# Mutating a nanobody against a Bacteroidia DUF1573 protein

The target, a DUF1573 domain-containing protein from Bacteroidia: MKVSFILLITLIFSACSGGGEQQSGTSVNNQKNATPAAFDFVEEIHNFGELIAGEKVIYSFPFTNTGGSDIKIEKAESECVCLEISFDQKAIKPGEKGLLRVVYDTSGLFGTQFQMFRISANNGTLTKELAVTADVRNENIIYQ

The starting nanobody: EVQLVESGGGLVQAGGSLRLSCVASGITISSDVMAWYRQPPGNERDWVATIFKDGPKYADSVKGRFTVSRDNAKNTLYLQMNSLEPEDTATYYCWDVNNRIWGQGTLVTVSS

Folding the sequences together gives this model.
């Protein structure tokens, strides 16, 4: 868990500024101890198993924001047009869960498939790569 | 109980080689989709390789240098790492995609 290192360091030692009162005024350094946003995906590759070419399948990747600031997902990119990725336009607050919905269209595909995609959040400062995999058969061609 | 245990990490000079092992217990991994990931110090976890029933796929940064393989009799996944570079320094994790289980990791340090 990436957030645990940041939480251990920043929260415990922020009290060293002393004085009993919090920092008065807004200094340019008021974000030094902010915990960055972080994705926590337990599953980073999803295996659809065996599919027949032409099937259109859906999986939603659940995640938690384990960081200290909001996640706002802005885009998802894949080299294959076979993936359609959608996400909530609202920011995901610290501790909240979100879903990344993937529609996988196996039309024209054959054999072992491994399709990676990347999501970008927070003006490109937070990214994550994920993947789907399947074994695609062309059984339907035989019946035509 | 089901677990994956990585071993074989250590300190090696640039240009050297290491072989990592991931031993599964409580499950049989022979038909599973298995993956290797690595987490460089202070960075996000990166995909390294995935092995399928009919062969492996690799990240561009490791192609030609790393080889993933499996020994079904020993219920073990391997990662052979050759021509190691300082940028390969990371904790390496195995992942069983079918059972959704991570190992605890093994540290690889590549010195220049």
């Amino acid at each position: 868990m990436k957030v645990s290192f940041i939480l251990l360091i920043t929260l415990i030692f922020s009290a060293c500024s002393g004085g009993g009162e919090q920092q008065s005024g807004t200094s340019v350094n008021n974000q030094k101890n902010a915990t960055p946003a972080a994705f926590d995906f337990v599953e980073e590759i999803h295996n659809f198993g065996e599919l027949i070419a032409g099937e259109k399948v859906i999986y939603s990747f659940p995640f938690t924001n384990t960081g200290g600031s909001d996640i706002k997902i802005e885009k998802a990119e894949s080299e294959c047009v076979c993936l359609e990725i959608s996400f909530d336009q609202k920011a995901i607050k610290p501790g909240e869960k979100g879903l990344l919905r993937v529609v996988y269209d196996t039309s024209g595909l054959f054999g072992t498939q491994f399709q990676m995609f990347r999501i970008s959040a927070n003006n490109g400062t937070l990214t994550k790569e994920l993947a789907v995999t399947a074994d695609v058969r062309n059984e339907n061609i035989i019946y035509q | 109980e089901v677990q994956l245990v990585e071993s074989g990490g250590g300190l090696v000079q640039a240009g050297g080689s290491l072989r990592l092992s991931c031993v599964a217990s409580g499950i049989t991994i022979s038909s599973d989709v298995m993956a290797w990931y690595r987490q460089p110090p202070g960075n996000e976890r990166d995909w390294v390789a995935t092995i399928f029933k009919d062969g492996p796929k690799y990240a561009d940064s490791v192609k030609g240098r790393f080889t993933v393989s499996r020994d079904n009799a020993k219920n073990t996944l391997y990662l052979q790492m050759n021509s190691l570079e300082p940028e390969d320094t990371a904790t390496y994790y195995c992942w069983d995609v079918n059972n959704r289980i991570w190992g605890q990791g093994t540290l690889v340090t590549v010195s220049s």

The site combined strands with an acidic loop. On the strands, the target's Phe114 and Met116 met the binder's Trp47 and its CDR2, while the target's Ile45 and Asn47 faced CDR3. In the loop, the target's Glu43 and Glu44 formed salt bridges with the binder's Arg100 and Arg45, respectively. Numbering is sequential along each chain and follows no antibody scheme.

Every structure, gain, loss and neutral result here was computed, not measured. Each candidate was made from, and compared with, the best design so far, called the incumbent.

## Phe52His, Asn98Ser and Arg100Lys

With Phe52His in CDR2 and Asn98Ser and Arg100Lys in CDR3, predicted binding was much weaker. Phe52 had rested against the target's Thr112, Phe114 and Thr133, Asn98 had hydrogen-bonded to its Asn47, and Arg100 had paired with its Glu43. The candidate could not be placed reliably, and no single mutation could be blamed.

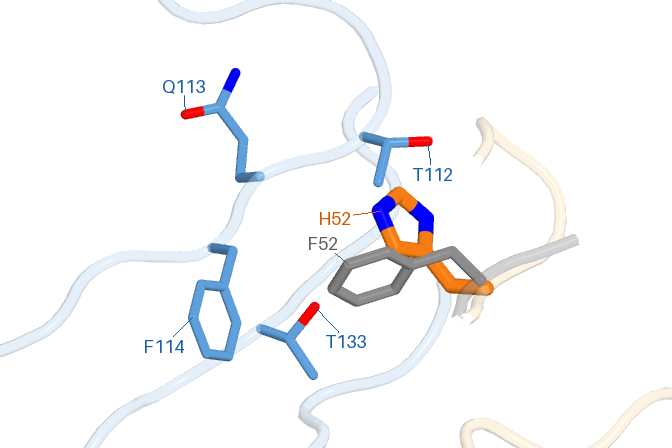
Phe52His overlaid on the incumbent's pose near Thr112, Phe114 and Thr133, with the old side chain gray, the new one orange and target residues blue. Each close-up shows one of several predicted models, with close polar atoms joined by dashes; only those that persist from model to model count as bonds in the text.

## Asp32Asn, Phe52His and Arg100Lys

Combining Asp32Asn, Phe52His and Arg100Lys was predicted to be very harmful. Asp32, in CDR1, had no lasting contact with the target, and no dependable binding mode emerged. Both candidates so far shared His52 and Lys100, which cast suspicion on that pair without separating them.

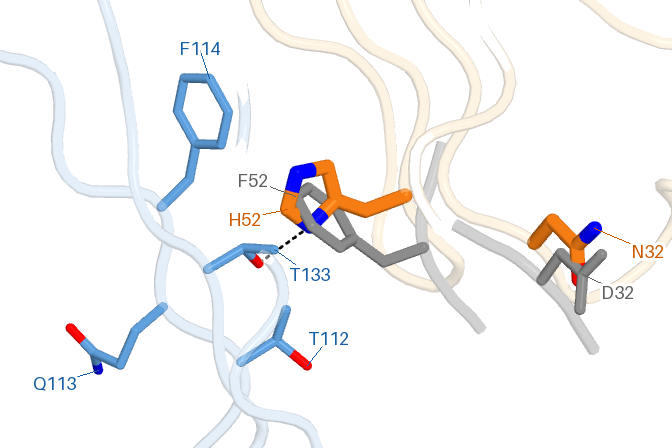
Phe52His and Asp32Asn, with the target's Thr112, Phe114 and Thr133.

## Thr50Lys, Phe52Trp and Trp95Phe

The candidate carrying Thr50Lys, Phe52Trp and Trp95Phe underperformed badly in silico. Thr50 and Phe52 had both touched the target's Phe114, while Trp95 in CDR3 had lain against its Glu43. The new pose was uncertain. Added charge and bulk beside the target's aromatic ring could have been responsible, as could the smaller ring at binder position 95.

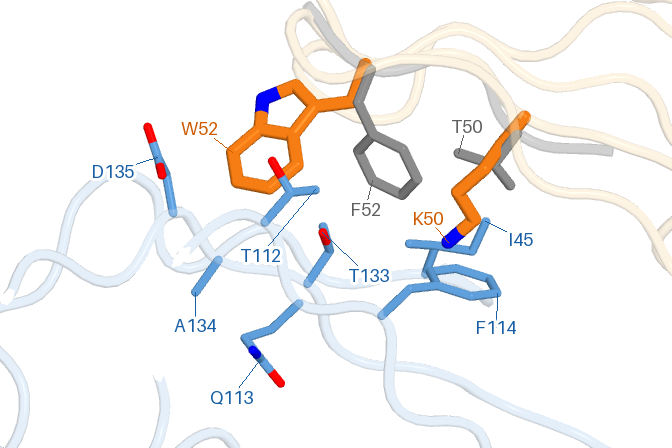
Phe52Trp and Thr50Lys on the incumbent's pose, near the target's Ile45, Thr112, Phe114 and Thr133.

## Val33Gly

Val33Gly alone sharply reduced predicted binding. This CDR1 valine had only grazed the target's Asn47, so its contacts hardly explained why the model no longer settled on a pose. Glycine may have loosened the loop or removed support for neighbouring binder side chains.

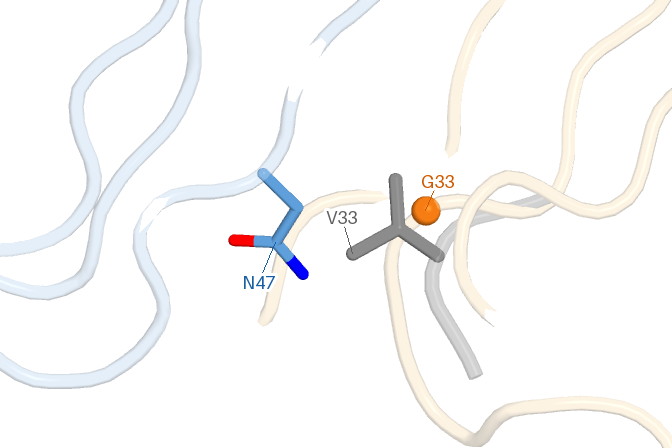
Val33Gly on the incumbent's pose, beside the target's Asn47.

## Ala35Thr, Phe52Ala and Asp54Tyr

Predicted binding fell steeply with Ala35Thr, Phe52Ala and Asp54Tyr. Ala35 in CDR1 had brushed the target's Ile45, and Asp54 in CDR2 had hydrogen-bonded to its Thr112. No trustworthy complex resulted. Removing the ring at binder position 52 plausibly left a gap, though either larger replacement might also have fitted poorly.

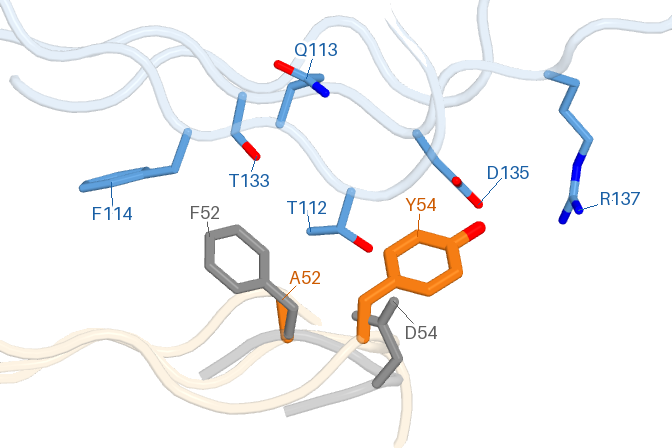
Asp54Tyr and Phe52Ala on the incumbent's pose, near the target's Thr112, Phe114 and Asp135.

## Val33Arg, Phe52Ser and Asp54Tyr

Val33Arg, Phe52Ser and Asp54Tyr together also gave far weaker predicted binding, with no well-defined pose. Serine offered little to replace the phenylalanine's packing against the target's Phe114, and arginine put a long, charged chain where a compact valine had been. Tyr54 recurred from the previous candidate, so the cause remained ambiguous.

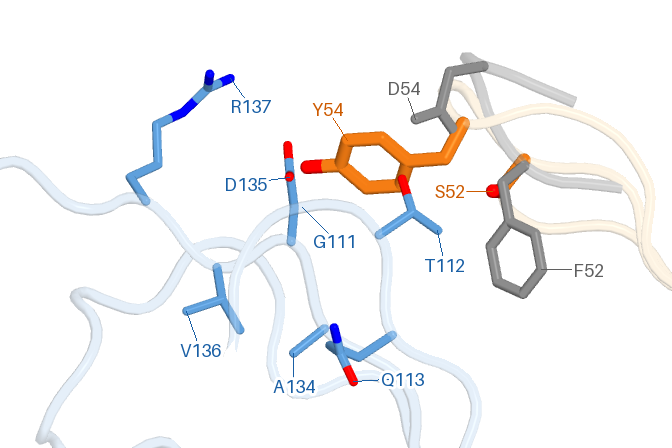
Phe52Ser and Asp54Tyr on the incumbent's pose, near the target's Thr112, Asp135 and Arg137.

## Phe52Trp

On its own, Phe52Trp was predicted to be strongly harmful, and the binder's placement became unreliable. Tryptophan kept the aromatic character, so its greater size was the likelier problem: the space bounded by the target's Thr112, Phe114 and Thr133 may not have accommodated an indole.

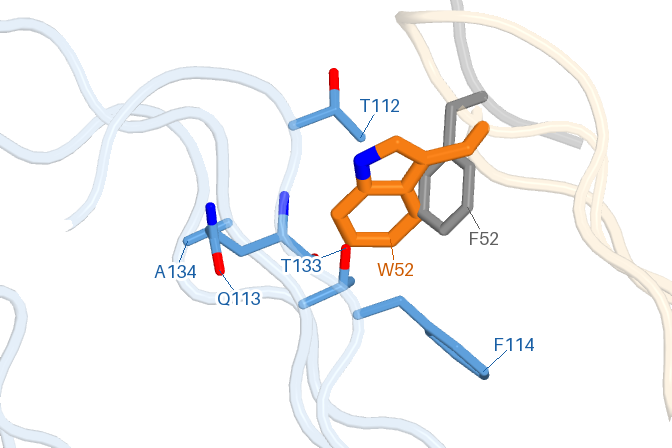
Phe52Trp on the incumbent's pose, among the target's Thr112, Phe114 and Thr133.

## Val97Lys

The CDR3 mutation Val97Lys underperformed by a wide margin in silico. Valine had made a nonpolar contact with the target's Ile45, and the lysine variant had no convincing pose. Despite the acidic loop nearby, this spot probably suited a compact hydrophobic group better than a long, charged one.

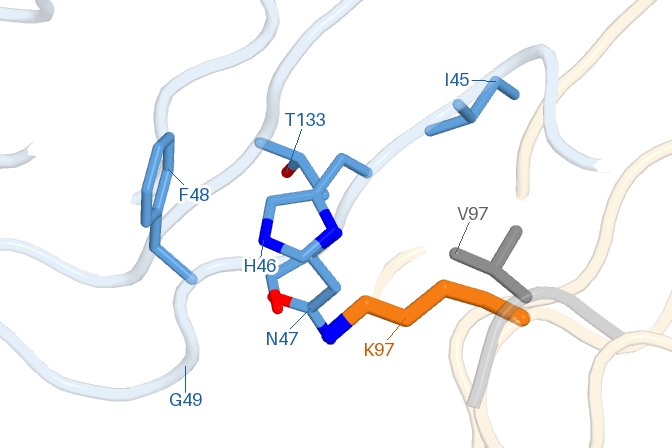
Val97Lys on the incumbent's pose, near the target's Ile45, His46 and Asn47.

## Phe52His

Tested alone, Phe52His greatly reduced predicted binding and left the docking unresolved. Histidine is a smaller, more polar ring, presumably a poor partner for the target's Phe114. This mutation could have accounted for the first two results, which therefore said little about the mutations accompanying it.

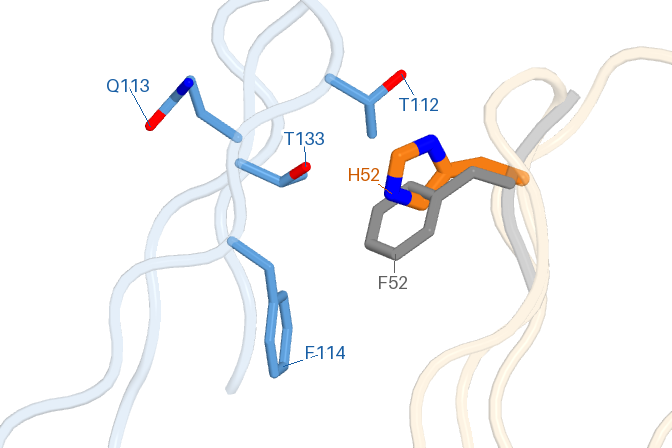
Phe52His alone on the incumbent's pose, facing the target's Thr112, Phe114 and Thr133.

## Asp32Asn, Gly55Ile and Pro56Glu

With Asp32Asn in CDR1 and Gly55Ile and Pro56Glu in CDR2, predicted binding was essentially unchanged. None of the original residues had steadily touched the target. Ile55 now reached the target's Thr112, Gln113 and Phe114, while Asn32 and Glu56 remained uninvolved.

The pose also shifted. The binder's Val33 gained packing on the target's Thr133, Phe52 reached its Ala134, and Tyr37 hydrogen-bonded to its Glu44. In exchange, the binder's Tyr37 left the target's Ile45, Trp47 left its Phe114, and Arg45 lost the salt bridge to its Glu44. Gains and losses apparently cancelled, and the starting design remained the incumbent.

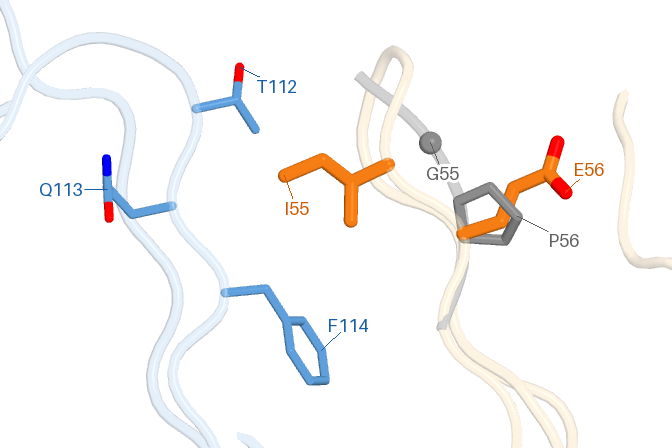
Gly55Ile and Pro56Glu, with the old binder laid onto the new pose beside the target's Thr112, Gln113 and Phe114.

## Val97Lys, Asn98Thr and Arg100His

Changing CDR3 through Val97Lys, Asn98Thr and Arg100His made predicted binding much weaker, and no credible pose was found. Lys97 had already been damaging alone. Threonine might also have fallen short of the target's Asn47, and a mostly neutral histidine would pair poorly with its Glu43, but neither effect was isolated.

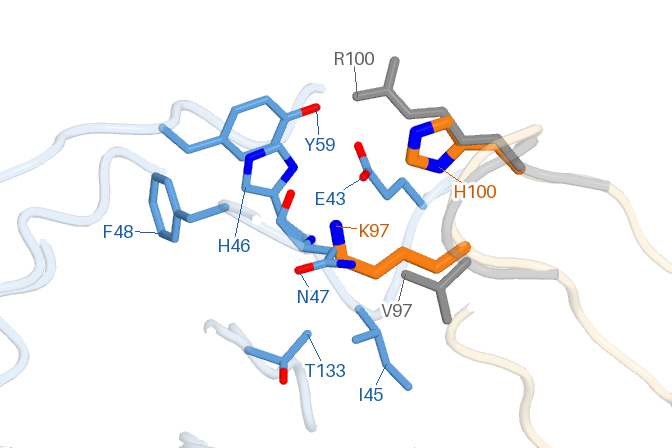
Arg100His and Val97Lys on the incumbent's pose, near the target's Glu43, Ile45 and Asn47.

## Lys57Val

Lys57Val, in CDR2, was predicted to be highly harmful. The lysine had lain against the target's Phe114, whereas the variant's position on the target was unclear. Although more hydrophobic, valine may have been too short to replace the lysine's methylene chain along the ring.

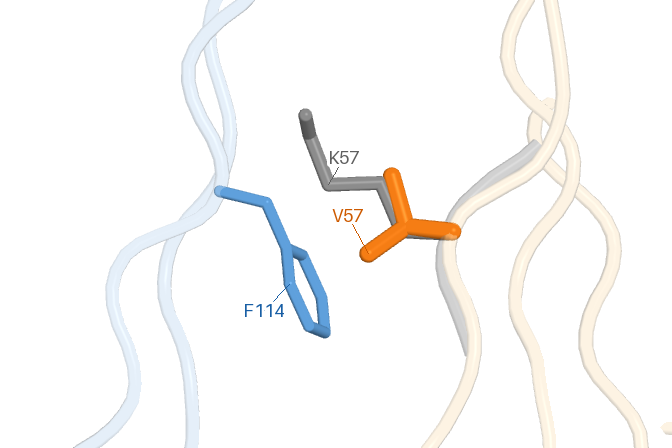
Lys57Val on the incumbent's pose, next to the target's Phe114.

## Thr50Leu, Phe52Trp and Trp95Phe

The combination of Thr50Leu, Phe52Trp and Trp95Phe heavily underperformed in silico, again without a secure pose. Offering leucine instead of lysine beside the target's Phe114 did not rescue this set. Since Trp52 alone had caused a large loss, little could be learned about binder positions 50 and 95.

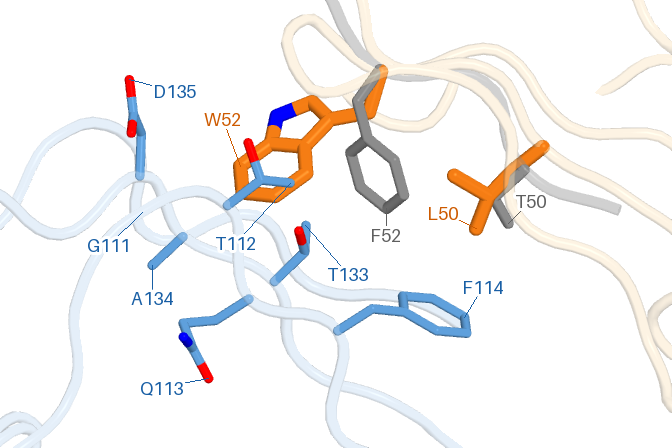
Phe52Trp and Thr50Leu on the incumbent's pose, near the target's Thr112, Phe114 and Thr133.

## Arg100Lys

Arg100Lys alone improved predicted binding, and this candidate became the incumbent. Like the arginine, the lysine lay along the target's Glu43 and formed a salt bridge with it. The unchanged contacts did not explain the gain, though the slimmer side chain may have fitted more easily. In the first two candidates, His52 had probably masked any benefit.

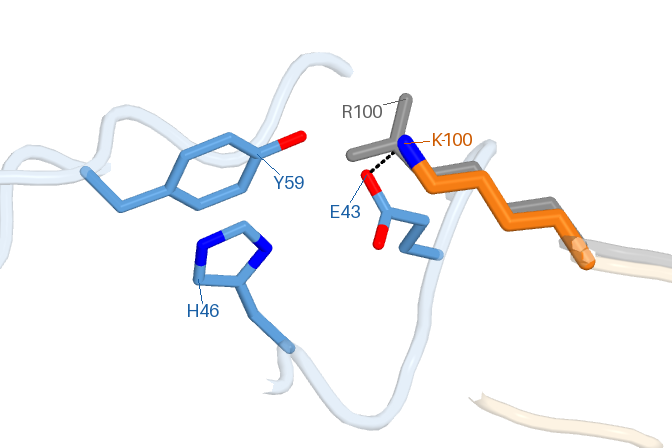
Arg100Lys, with the target's Glu43, His46 and Tyr59.

## Phe52Leu, Pro56Thr and Asn98Asp

Adding Phe52Leu, Pro56Thr and Asn98Asp to the Lys100 incumbent made predicted binding much stronger, and all three were kept. Leu52 still packed against the target's Thr112 and Phe114 but no longer reached its Thr133. Asp98 preserved the hydrogen bond to the target's Asn47, and Thr56, like the proline, made no persistent contact.

Leucine may have supplied nonpolar packing without excess bulk, a carboxylate may have accepted the hydrogen bond better, or replacing proline may have relaxed CDR2. Because the mutations arrived together, none could be credited individually.

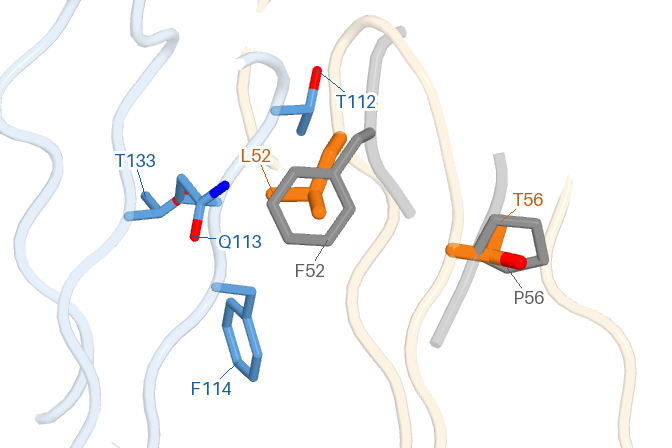
Phe52Leu and Pro56Thr, with the target's Thr112, Phe114 and Thr133.

## The final design

The best design overall carried Phe52Leu, Pro56Thr, Asn98Asp and Arg100Lys: EVQLVESGGGLVQAGGSLRLSCVASGITISSDVMAWYRQPPGNERDWVATILKDGTKYADSVKGRFTVSRDNAKNTLYLQMNSLEPEDTATYYCWDVDNKIWGQGTLVTVSS

Its predicted binding was far stronger than the starting nanobody's, and its interface was modelled with confidence. The binder's Val33 now packed on the target's Thr133, while the starting hydrogen bonds from the binder's Asp54 and Trp102 no longer featured. The binder's Arg45 kept its salt bridge with the target's Glu44 but lay near its Lys128, a possible source of repulsion.

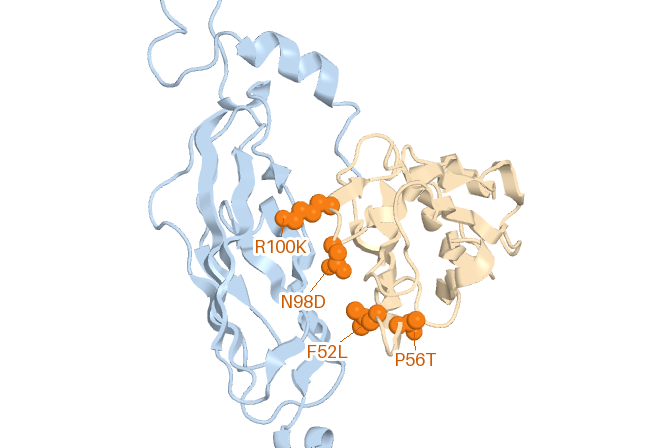
The final complex, with the target pale blue, the binder pale orange and side chains that differ from the start as orange spheres.

## What the target wants from a binder

The predictions favored close nonpolar packing around the target's Phe114, supplied by the binder's Trp47, Thr50, Leu52 and the long chain of Lys57. Binder position 52 appeared to need a medium-sized hydrophobe such as leucine or phenylalanine. Histidine and tryptophan each did poorly alone, and alanine and serine appeared only in poor combinations.

The target's Ile45 was best served by the binder's Tyr37 and Val97, and its Asn47 by a hydrogen-bonding residue at binder position 98, aspartate in the best design. For the acidic loop, the models favored positive partners: lysine over arginine at binder position 100, joining Trp95 against the target's Glu43, and Arg45 opposite its Glu44.

Binder positions 32, 55 and 56 appeared more forgiving, although they were changed only in combinations. The predictions argued against glycine at binder position 33, lysine at 97 and valine at 57.